# Fitting a nanobody to a PemK/MazF family toxin

The surface this nanobody covers combines strands bearing aromatic and aliphatic side chains with the loops beside them. It belongs to a type II toxin-antitoxin system PemK/MazF family toxin from a Candidatus Woesearchaeota archaeon.

Target sequence: MKQQDLVWVKLPFSDFSGSKIRPAVIVSNNSYNGQGKNVVVCAVTSKLEPKPYSTTLNQENLSEGALPLKSRIRTDKILQIEKSLVEAPFARINNETFDRLVNEAVKLLKRGKE

Starting nanobody: QVQLQESGGGLVAAGGSLRLSCAASGNISTIIMFGWYRQAPGKERELVASIVENDKTVYADSVKGRFTISRDNAKNTVYLAMASLKPEDTAVYYCAAVIRRLDVDAGYEVINFLYWGQGTQVTVSS

Here is the predicted structure of the unmutated complex.
């Protein structure tokens, strides 16, 4: 699994709902990805209401694969997860979209926001 | 509660063709993506081809021009036509389906479920 991959991530089971997944983008660099059992991801949602610290995700934002639903990448929802929770890659975001994602993350982390 | 059944694998000579099928059954709501993945010995499972809503298809570079994914929505079945097979295509091929459901217990209401088939062996002899 590589930086910029869109992946299906396994959520904890509930007793009657079975196996659940969510899409996510791998944002950790490939040096980090190769050194341990974890990756860092940003959550992807099909809830399209405009929000700060997010990036629109459509088919045109992919370099590989297909997007099943129009989506939004949440740069405010950054998670470290074990690689074992990554079920399958299904797409990759292109470089321009990844750079926008990083810029949104920088806006989130900057000091002095009024 | 959803089952995926693959068929059509087997042994074939290099340059030959196979057609894989995967039928989805059970409590099916909306299938938003079918995918064919493959896993060769000692390798990670990789996406080979997928088909999403609006019939957009995608292929791995290694199979582009040789493989064709298609679906029959009336039968909830996805196909992989494989032509010009190479020994490098030898793997277990898995069907995957992503199904969208409403999750009434969660505030965001829409959730995806991923189901896998059991796998079917494709062996391409040199």
């Amino acid at each position: 699994m590589k930086q910029q991959d869109l992946v299906w991530v396994k959520l904890p089971f509930s007793d009657f709902s079975g196996s659940k997944i969510r899409p996510a983008v791998i944002v950790s660099n490939n040096s980090y990805n190769g050194q341990g059992k974890n990756v860092v991801v940003c959550a992807v949602t099909s809830k399209l209401e405009p929000k700060p610290y997010s990036t629109t995700l459509n088919q045109e934002n992919l370099s590989e694969g297909a997007l099943p639903l129009k989506s939004r990448i949440r740069t405010d929802k950054i998670l470290q997860i074990e690689k074992s929770l990554v079920e399958a890659p299904f797409a990759r975001i292109n470089n321009e979209t990844f750079d926008r994602l990083v810029n949104e993350a920088v806006k989130l982390l900057k000091r002095g926001k009024e | 509660q959803v089952q995926l059944q693959e068929s059509g694998g087997g042994l074939v000579a290099a340059g030959g063709s196979l057609r894989l099928s995967c039928a989805a059954s059970g409590n099916i709501s909306t299938i938003i993506m079918f995918g064919w993945y493959r896993q060769a010995p000692g390798k990670e499972r990789e996406l080979v081809a997928s088909i999403v809503e609006n019939d957009k298809t995608v292929y791995a570079d290694s199979v582009k021009g040789r493989f064709t994914i298609s679906r029959d929505n009336a039968k909830n079945t996805v196909y992989l036509a494989m032509a010009s097979l190479k020994p490098e295509d030898t793997a277990v091929y898995y069907c995957a389906a992503v199904i969208r459901r409403l999750d009434v217990d969660a505030g965001y209401e829409v959730i995806n479920f991923l189901y896998w088939g059991q796998g079917t062996q494709v062996t391409v002899s040199s």

All structures and binding outcomes here are predictions, with no experimental measurements behind them. Each mutant is made from, and compared with, the running best, which changes only where stated. Numbering is sequential along each chain rather than by antibody convention, and residues are the binder's unless marked as the target's.

## Mutant 1

Val98 in CDR3 rests against target Trp8 and Ile21. Is there any binding benefit from p.Val98Met?

Prediction: None, it is a major liability. No reliable bound arrangement emerges, perhaps because methionine is too long for the space valine fills.

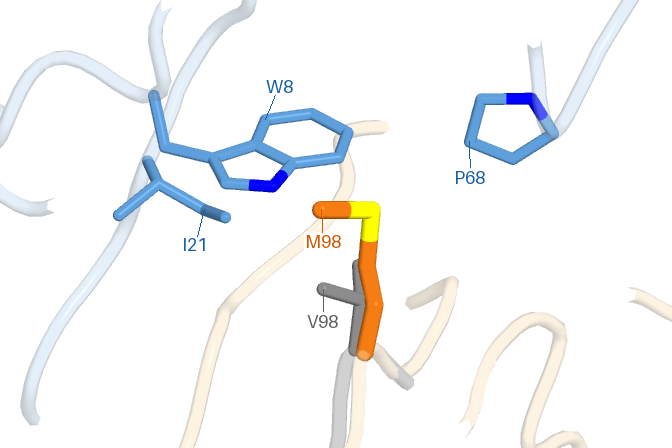
Here p.Val98Met is overlaid on the earlier pose near target Trp8 and Ile21, with the old side chain gray, the new orange and target residues blue. These views use one predicted model apiece and draw its polar contacts as dashes; the discussion ignores those that don't recur across predictions.

## Mutant 2

Lys56 in CDR2 touches target Gln59, and Leu114 in CDR3 meets target Ile21 and Glu87. After p.Lys56Arg + p.Leu114Val, how well does the nanobody bind?

Prediction: Probably far less well. It cannot be placed with confidence. The shorter valine may fall short of target Ile21, though either substitution could be responsible.

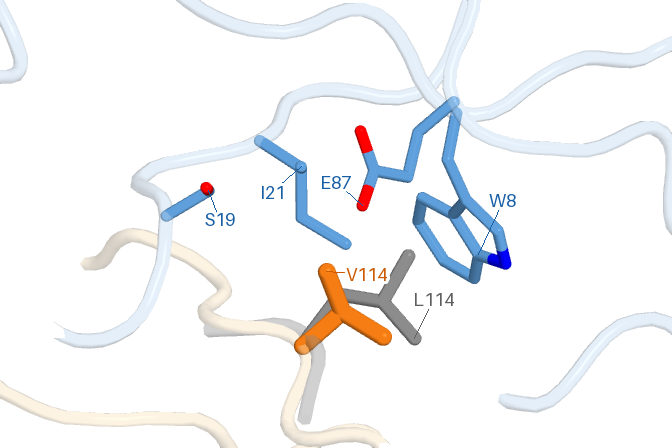
The site of p.Leu114Val, with target Ile21 and Glu87.

## Mutant 3

In CDR3, Val98 contacts target Trp8 and Ile21, while Phe113 lies against target Lys20. True or false: p.Val98Asn + p.Phe113Leu makes a weaker binder?

Prediction: True, much weaker, with no trustworthy model of the complex. A polar amide plausibly suits this hydrophobic patch poorly, and losing the aromatic ring may add to the cost.

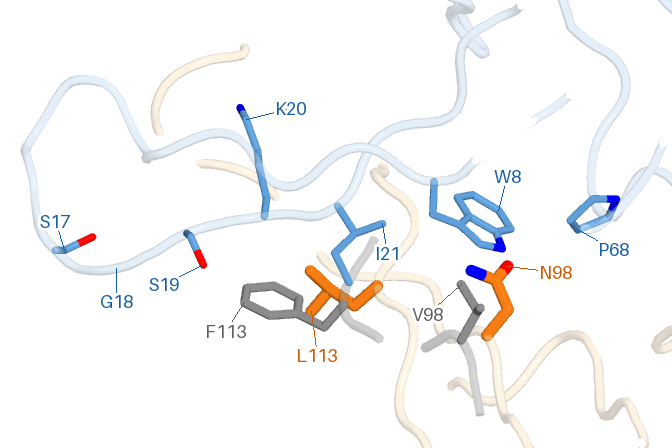
A view of p.Val98Asn + p.Phe113Leu beside target Trp8, Lys20 and Ile21.

## Mutant 4

Ile111 in CDR3 touches target Lys20, and Leu114 meets target Ile21 and Glu87. If p.Ile111Val + p.Leu114Met were made, would binding suffer?

Prediction: No, it should improve, and this becomes the running best. Val111 still touches target Lys20. Met114 keeps leucine's partners, adds target Trp8 and Ala88, and forms a backbone-to-backbone hydrogen bond with target Ser19. Methionine's flexible reach may explain the gain, but neither substitution is tested alone.

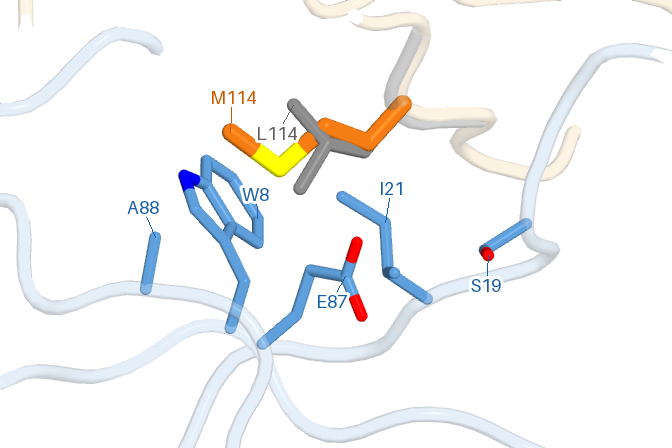
The site of p.Leu114Met, with target Trp8, Ser19, Ile21, Glu87 and Ala88.

## Mutant 5

In CDR3, Asn112 touches target Ile21 and pairs with its backbone, while Tyr115 covers target Ser17 and Gly18. Does p.Asn112Thr + p.Tyr115Ser bring any binding benefit?

Prediction: None, it is a liability, and the binding geometry is uncertain. Threonine branches close to the backbone and might disturb the pairing, although serine's share is unknown.

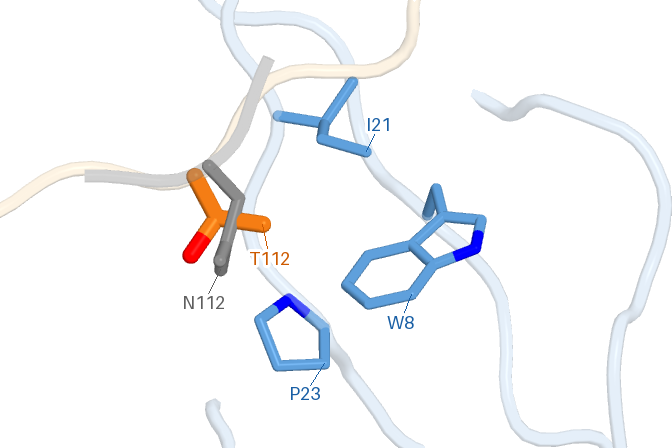
A view of p.Asn112Thr beside target Trp8, Ile21 and Pro23.

## Mutant 6

Phe113 leans on target Lys20. How well does the nanobody bind after p.Phe113Arg?

Prediction: Probably less well. Arg113 touches target Phe16 and Lys20, but Asp103 loses its salt bridge to that lysine and Tyr115 leaves target Ser17. A positive charge is probably unwelcome beside a lysine.

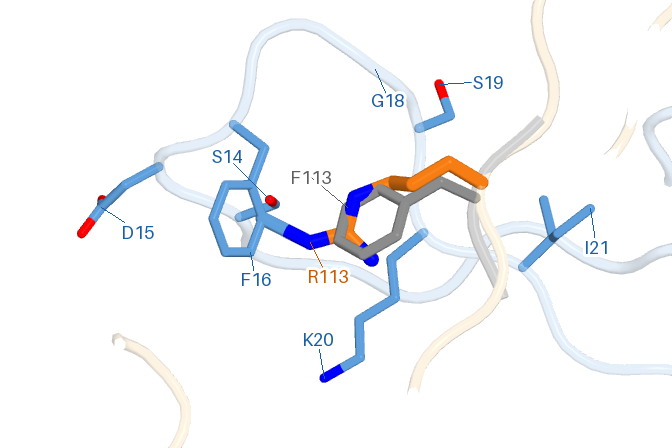
The site of p.Phe113Arg, with target Phe16 and Lys20.

## Mutant 7

Phe113 contacts target Lys20, and Tyr115 contacts target Ser17 and Gly18. True or false: p.Phe113Ile + p.Tyr115His weakens binding?

Prediction: True, and severely. No dependable complex is found. Isoleucine may be a poor replacement for a flat ring against the lysine's stem, though histidine could also contribute.

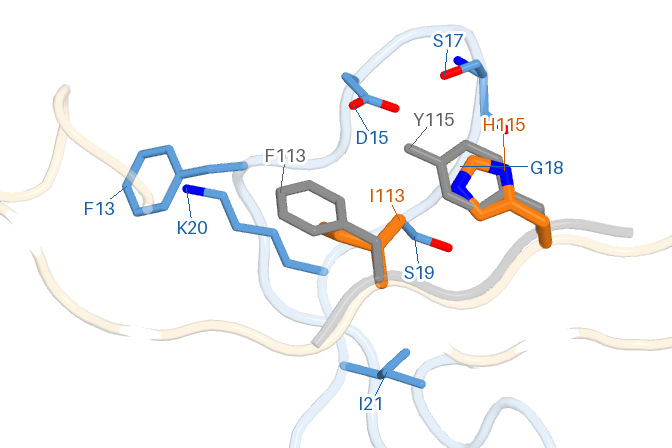
A view of p.Phe113Ile + p.Tyr115His beside target Ser17, Gly18 and Lys20.

## Mutant 8

Ser50 in CDR2 only grazes target Ala66, while Tyr115 rests on target Ser17 and Gly18. Would binding suffer with p.Ser50Tyr + p.Tyr115Glu?

Prediction: No, it is expected to improve, and both substitutions join the running best. Tyr50 presses on target Ala66 and hydrogen-bonds to the backbone of target Ala66 and Phe90, while Glu115 has no lasting partner. Asn112 gains target Trp8. These additions apparently outweigh losing the hydrogen bond from Tyr37 to target Pro89 and Trp116's hold on target Glu87 and Ala88.

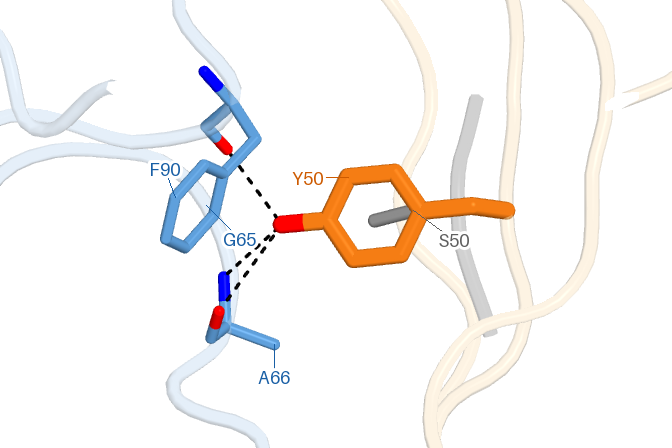
The site of p.Ser50Tyr, with target Ala66 and Phe90.

## Mutant 9

Val52 in CDR2 sits on target Ala66 and Pro68, and Phe113 on target Ser19 and Lys20. After p.Val52Ala + p.Phe113His, how well does the nanobody bind?

Prediction: Probably much less well, with no convincing placement. Both substitutions shed hydrophobic surface, which may be the cause.

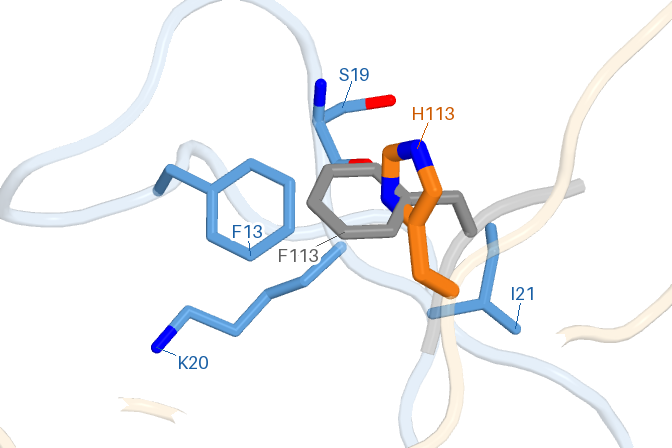
A view of p.Phe113His beside target Ser19 and Lys20.

## Mutant 10

Met33 in CDR1 nestles among target Trp8, Pro68 and Phe90. True or false: p.Met33Trp makes a weaker binder?

Prediction: False; computed binding barely shifts, and methionine stays. Trp33 touches only target Trp8, while Tyr37 loses target Ala88 and Asn112 loses target Trp8. These losses do not explain the even result.

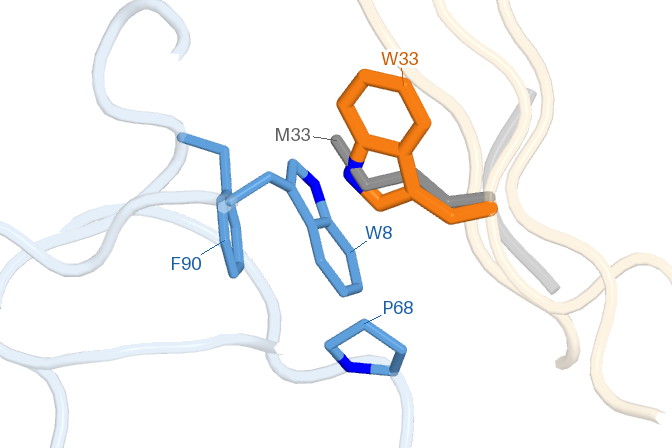
The site of p.Met33Trp, with target Trp8, Pro68 and Phe90.

## Mutant 11

Tyr50 hydrogen-bonds to the backbone of target Ala66 and Phe90. If p.Tyr50Ser were made, would binding suffer?

Prediction: Yes, greatly. Ser50 merely brushes target Phe90, and Lys56 leaves target Gln59. This lone reversal shows that the running best depends on the tyrosine, presumably because its ring carries a hydroxyl farther than serine can reach.

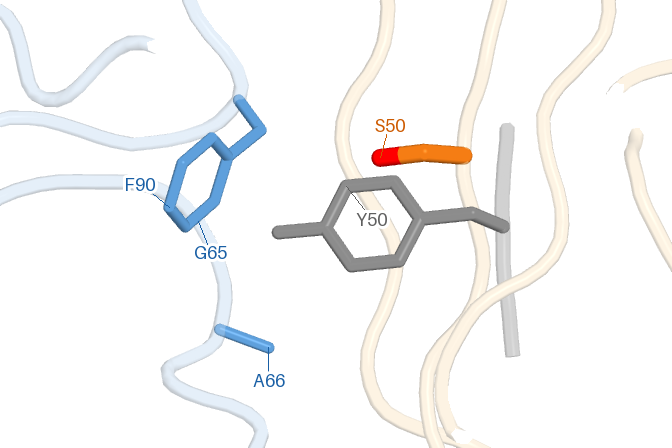
A view of p.Tyr50Ser beside target Ala66 and Phe90.

## Mutant 12

Arg100 in CDR3 touches target Leu69, and Phe113 touches target Ser19 and Lys20. Any binding benefit from p.Arg100His + p.Phe113Trp?

Prediction: None, it is a setback. Those contacts persist, His100 hydrogen-bonds to target Ser46 and Trp113 reaches target Phe16, although Tyr37 loses target Ala88. The contacts give no clear reason for the decline.

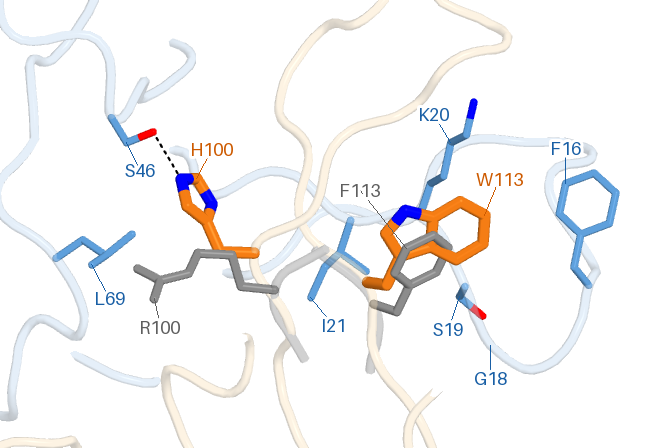
The sites of p.Arg100His + p.Phe113Trp, with target Phe16, Lys20, Ser46 and Leu69.

## Mutant 13

Ile32 in CDR1 covers target Pro68 and Leu69, and Val58 in CDR2 covers target Gly65 and Ala66. How well does the nanobody bind after p.Ile32Ala + p.Val58Gly?

Prediction: Probably far less well, and its position is unresolved. Trimming both side chains likely removes too much packing along this target loop.

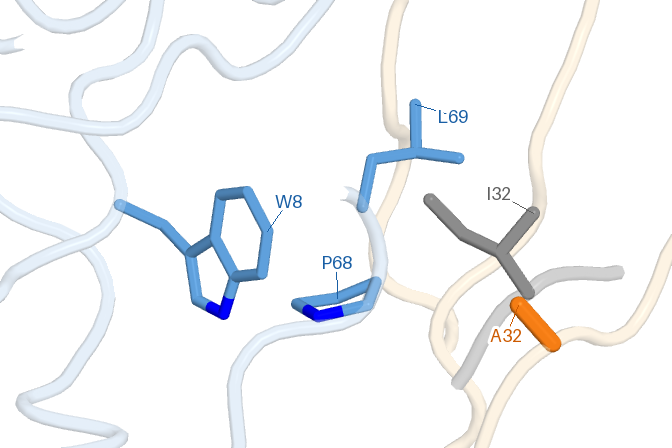
A view of p.Ile32Ala beside target Pro68 and Leu69.

## Mutant 14

Ile32 meets target Pro68 and shares target Leu69 with Arg100. True or false: p.Ile32Tyr + p.Arg100Tyr weakens binding?

Prediction: False; it hardly moves, and the running best stands. Tyr32 keeps both partners and adds target Trp8, Val111 regains target Lys20, and Tyr100 only skims target Leu69. Gains and losses may cancel.

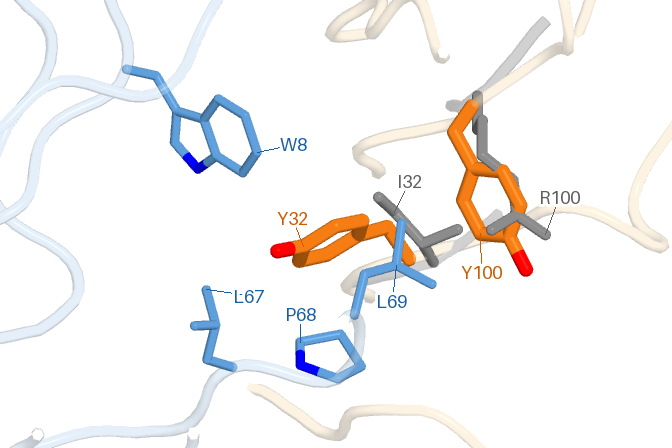
The sites of p.Ile32Tyr + p.Arg100Tyr, with target Trp8, Pro68 and Leu69.

## Mutant 15

Lys56 touches target Gln59 and Ala66, and Arg100 touches target Leu69. Would binding suffer with p.Lys56Asp + p.Arg100Val?

Prediction: No, it should hold steady, though neither substitution is kept. Asp56 has no persistent partner and Val100 scarcely reaches target Leu69, suggesting that both original contacts are peripheral.

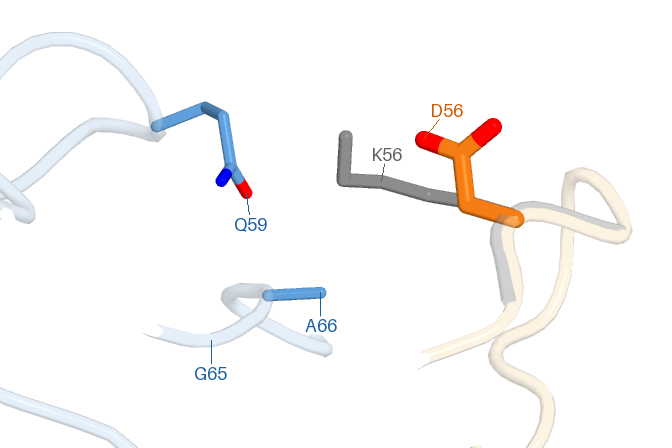
A view of p.Lys56Asp beside target Gln59 and Ala66.

## Mutant 16

Asn112 lies against target Trp8 and Ile21, pairing with the latter's backbone. Is there any binding benefit from p.Asn112Leu?

Prediction: Yes, a computed benefit, making this the running best. Leu112 preserves those interactions and adds target Pro23. Glu109 gains target Lys47, while Tyr37 loses target Ala88. Leucine resembles asparagine in shape but is nonpolar, which probably suits this hydrophobic patch.

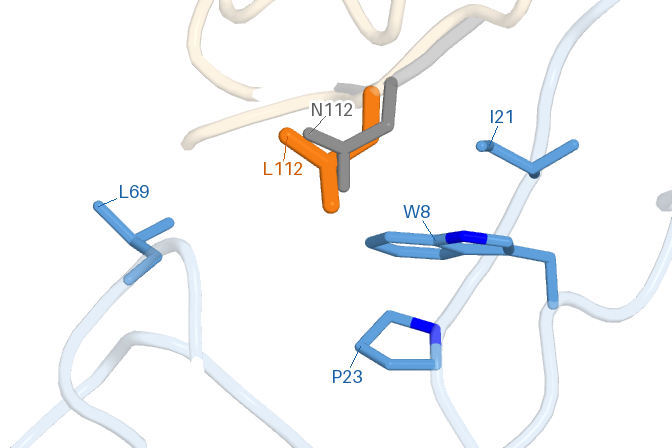
The site of p.Asn112Leu, with target Trp8, Ile21 and Pro23.

## Mutant 17

Tyr50 hydrogen-bonds to target Ala66 and Phe90, and Val52 contacts target Ala66 and Pro68. After p.Tyr50Ser + p.Val52Thr, how well does the nanobody bind?

Prediction: Probably much less well. Ser50 holds no stable contact, Thr52 only grazes the target loop, and Met33 trades target Trp8 and Phe90 for target Pro68. Given mutant 11, losing tyrosine may be explanation enough.

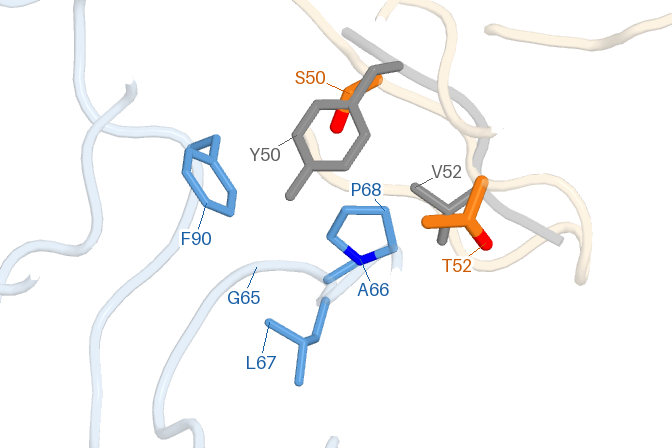
A view of p.Tyr50Ser + p.Val52Thr beside target Ala66, Pro68 and Phe90.

## Mutant 18

Tyr50 bridges target Ala66 and Phe90, while Phe113 covers target Ser19 and Lys20. True or false: p.Tyr50Gly + p.Phe113Gly makes a weaker binder?

Prediction: True, far weaker. Gly50 has no consistent partner and Gly113 just brushes target Ser19 and Ile21. Met33 gains target Pro68, but Val58 loses target Ala66 and Leu112 loses target Pro23. Removing both rings probably leaves gaps and loosens neighboring contacts.

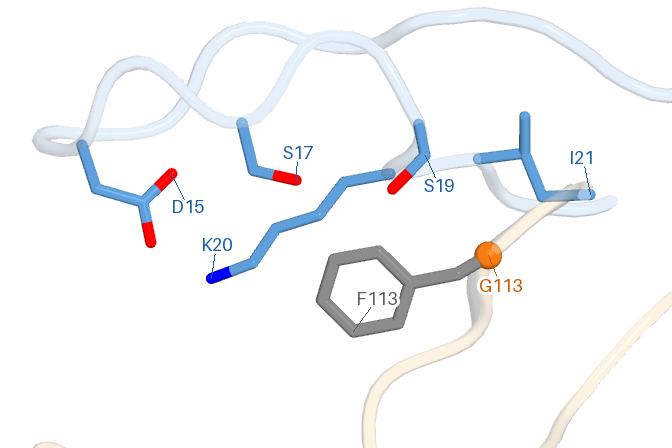
The site of p.Phe113Gly, with target Ser19, Lys20 and Ile21.

## Mutant 19

Tyr50 links target Ala66 and Phe90, and Leu112 sits against target Trp8, Ile21 and Pro23. If p.Tyr50Leu + p.Leu112Ile were made, would binding suffer?

Prediction: Yes, heavily, and no credible arrangement emerges. Leu50 lacks tyrosine's hydrogen-bonding hydroxyl, a likely cause, and Ile112's branch near the backbone may also fit poorly.

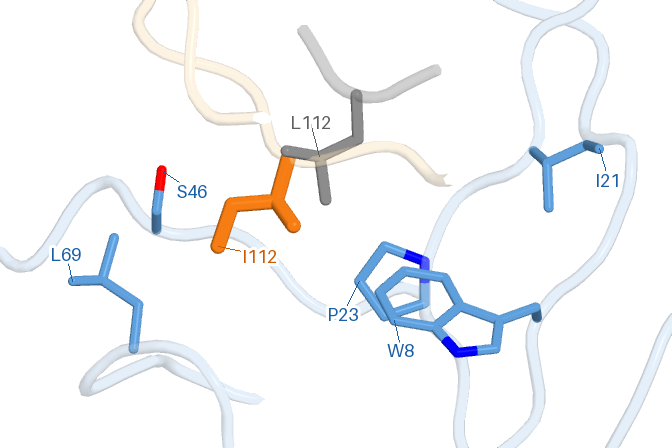
A view of p.Leu112Ile beside target Trp8, Ile21 and Pro23.

## Which design is best overall?

Mutant 16 is, with this sequence: QVQLQESGGGLVAAGGSLRLSCAASGNISTIIMFGWYRQAPGKERELVAYIVENDKTVYADSVKGRFTISRDNAKNTVYLAMASLKPEDTAVYYCAAVIRRLDVDAGYEVVLFMEWGQGTQVTVSS

It carries p.Ser50Tyr + p.Ile111Val + p.Asn112Leu + p.Leu114Met + p.Tyr115Glu and is predicted to bind far better than the starting nanobody. Confidence in its modelled interface is moderate.

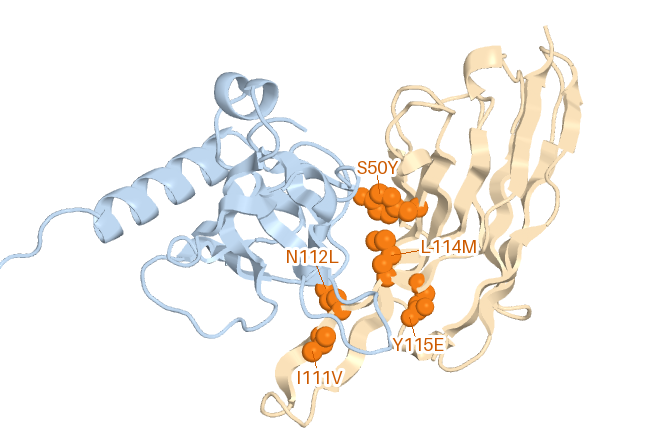
The whole final complex, with the target pale blue, the binder pale orange and side chains that differ from the start as orange spheres.

## What does this target want from a binder?

The predictions favor hydrophobic packing around target Trp8 and Ile21, from a compact Val98, a nonpolar Leu112 and probably a flexible Met114, supported by backbone hydrogen bonds to target Ser19 and Ile21. They also favor Tyr50, which reaches the backbone of target Ala66 and Phe90, and Phe113 against target Lys20. Hydrophobic bulk at binder positions 32, 52 and 58 appears useful, though that evidence comes only from paired substitutions. Positions 33, 56 and 100 seem more tolerant.

The predictions argue against methionine at 98, removing Tyr50 or stripping packing residues down to alanine or glycine. Every mutant that replaces Phe113 fares worse, although only arginine is tested alone. Added contacts do not by themselves guarantee better predicted binding.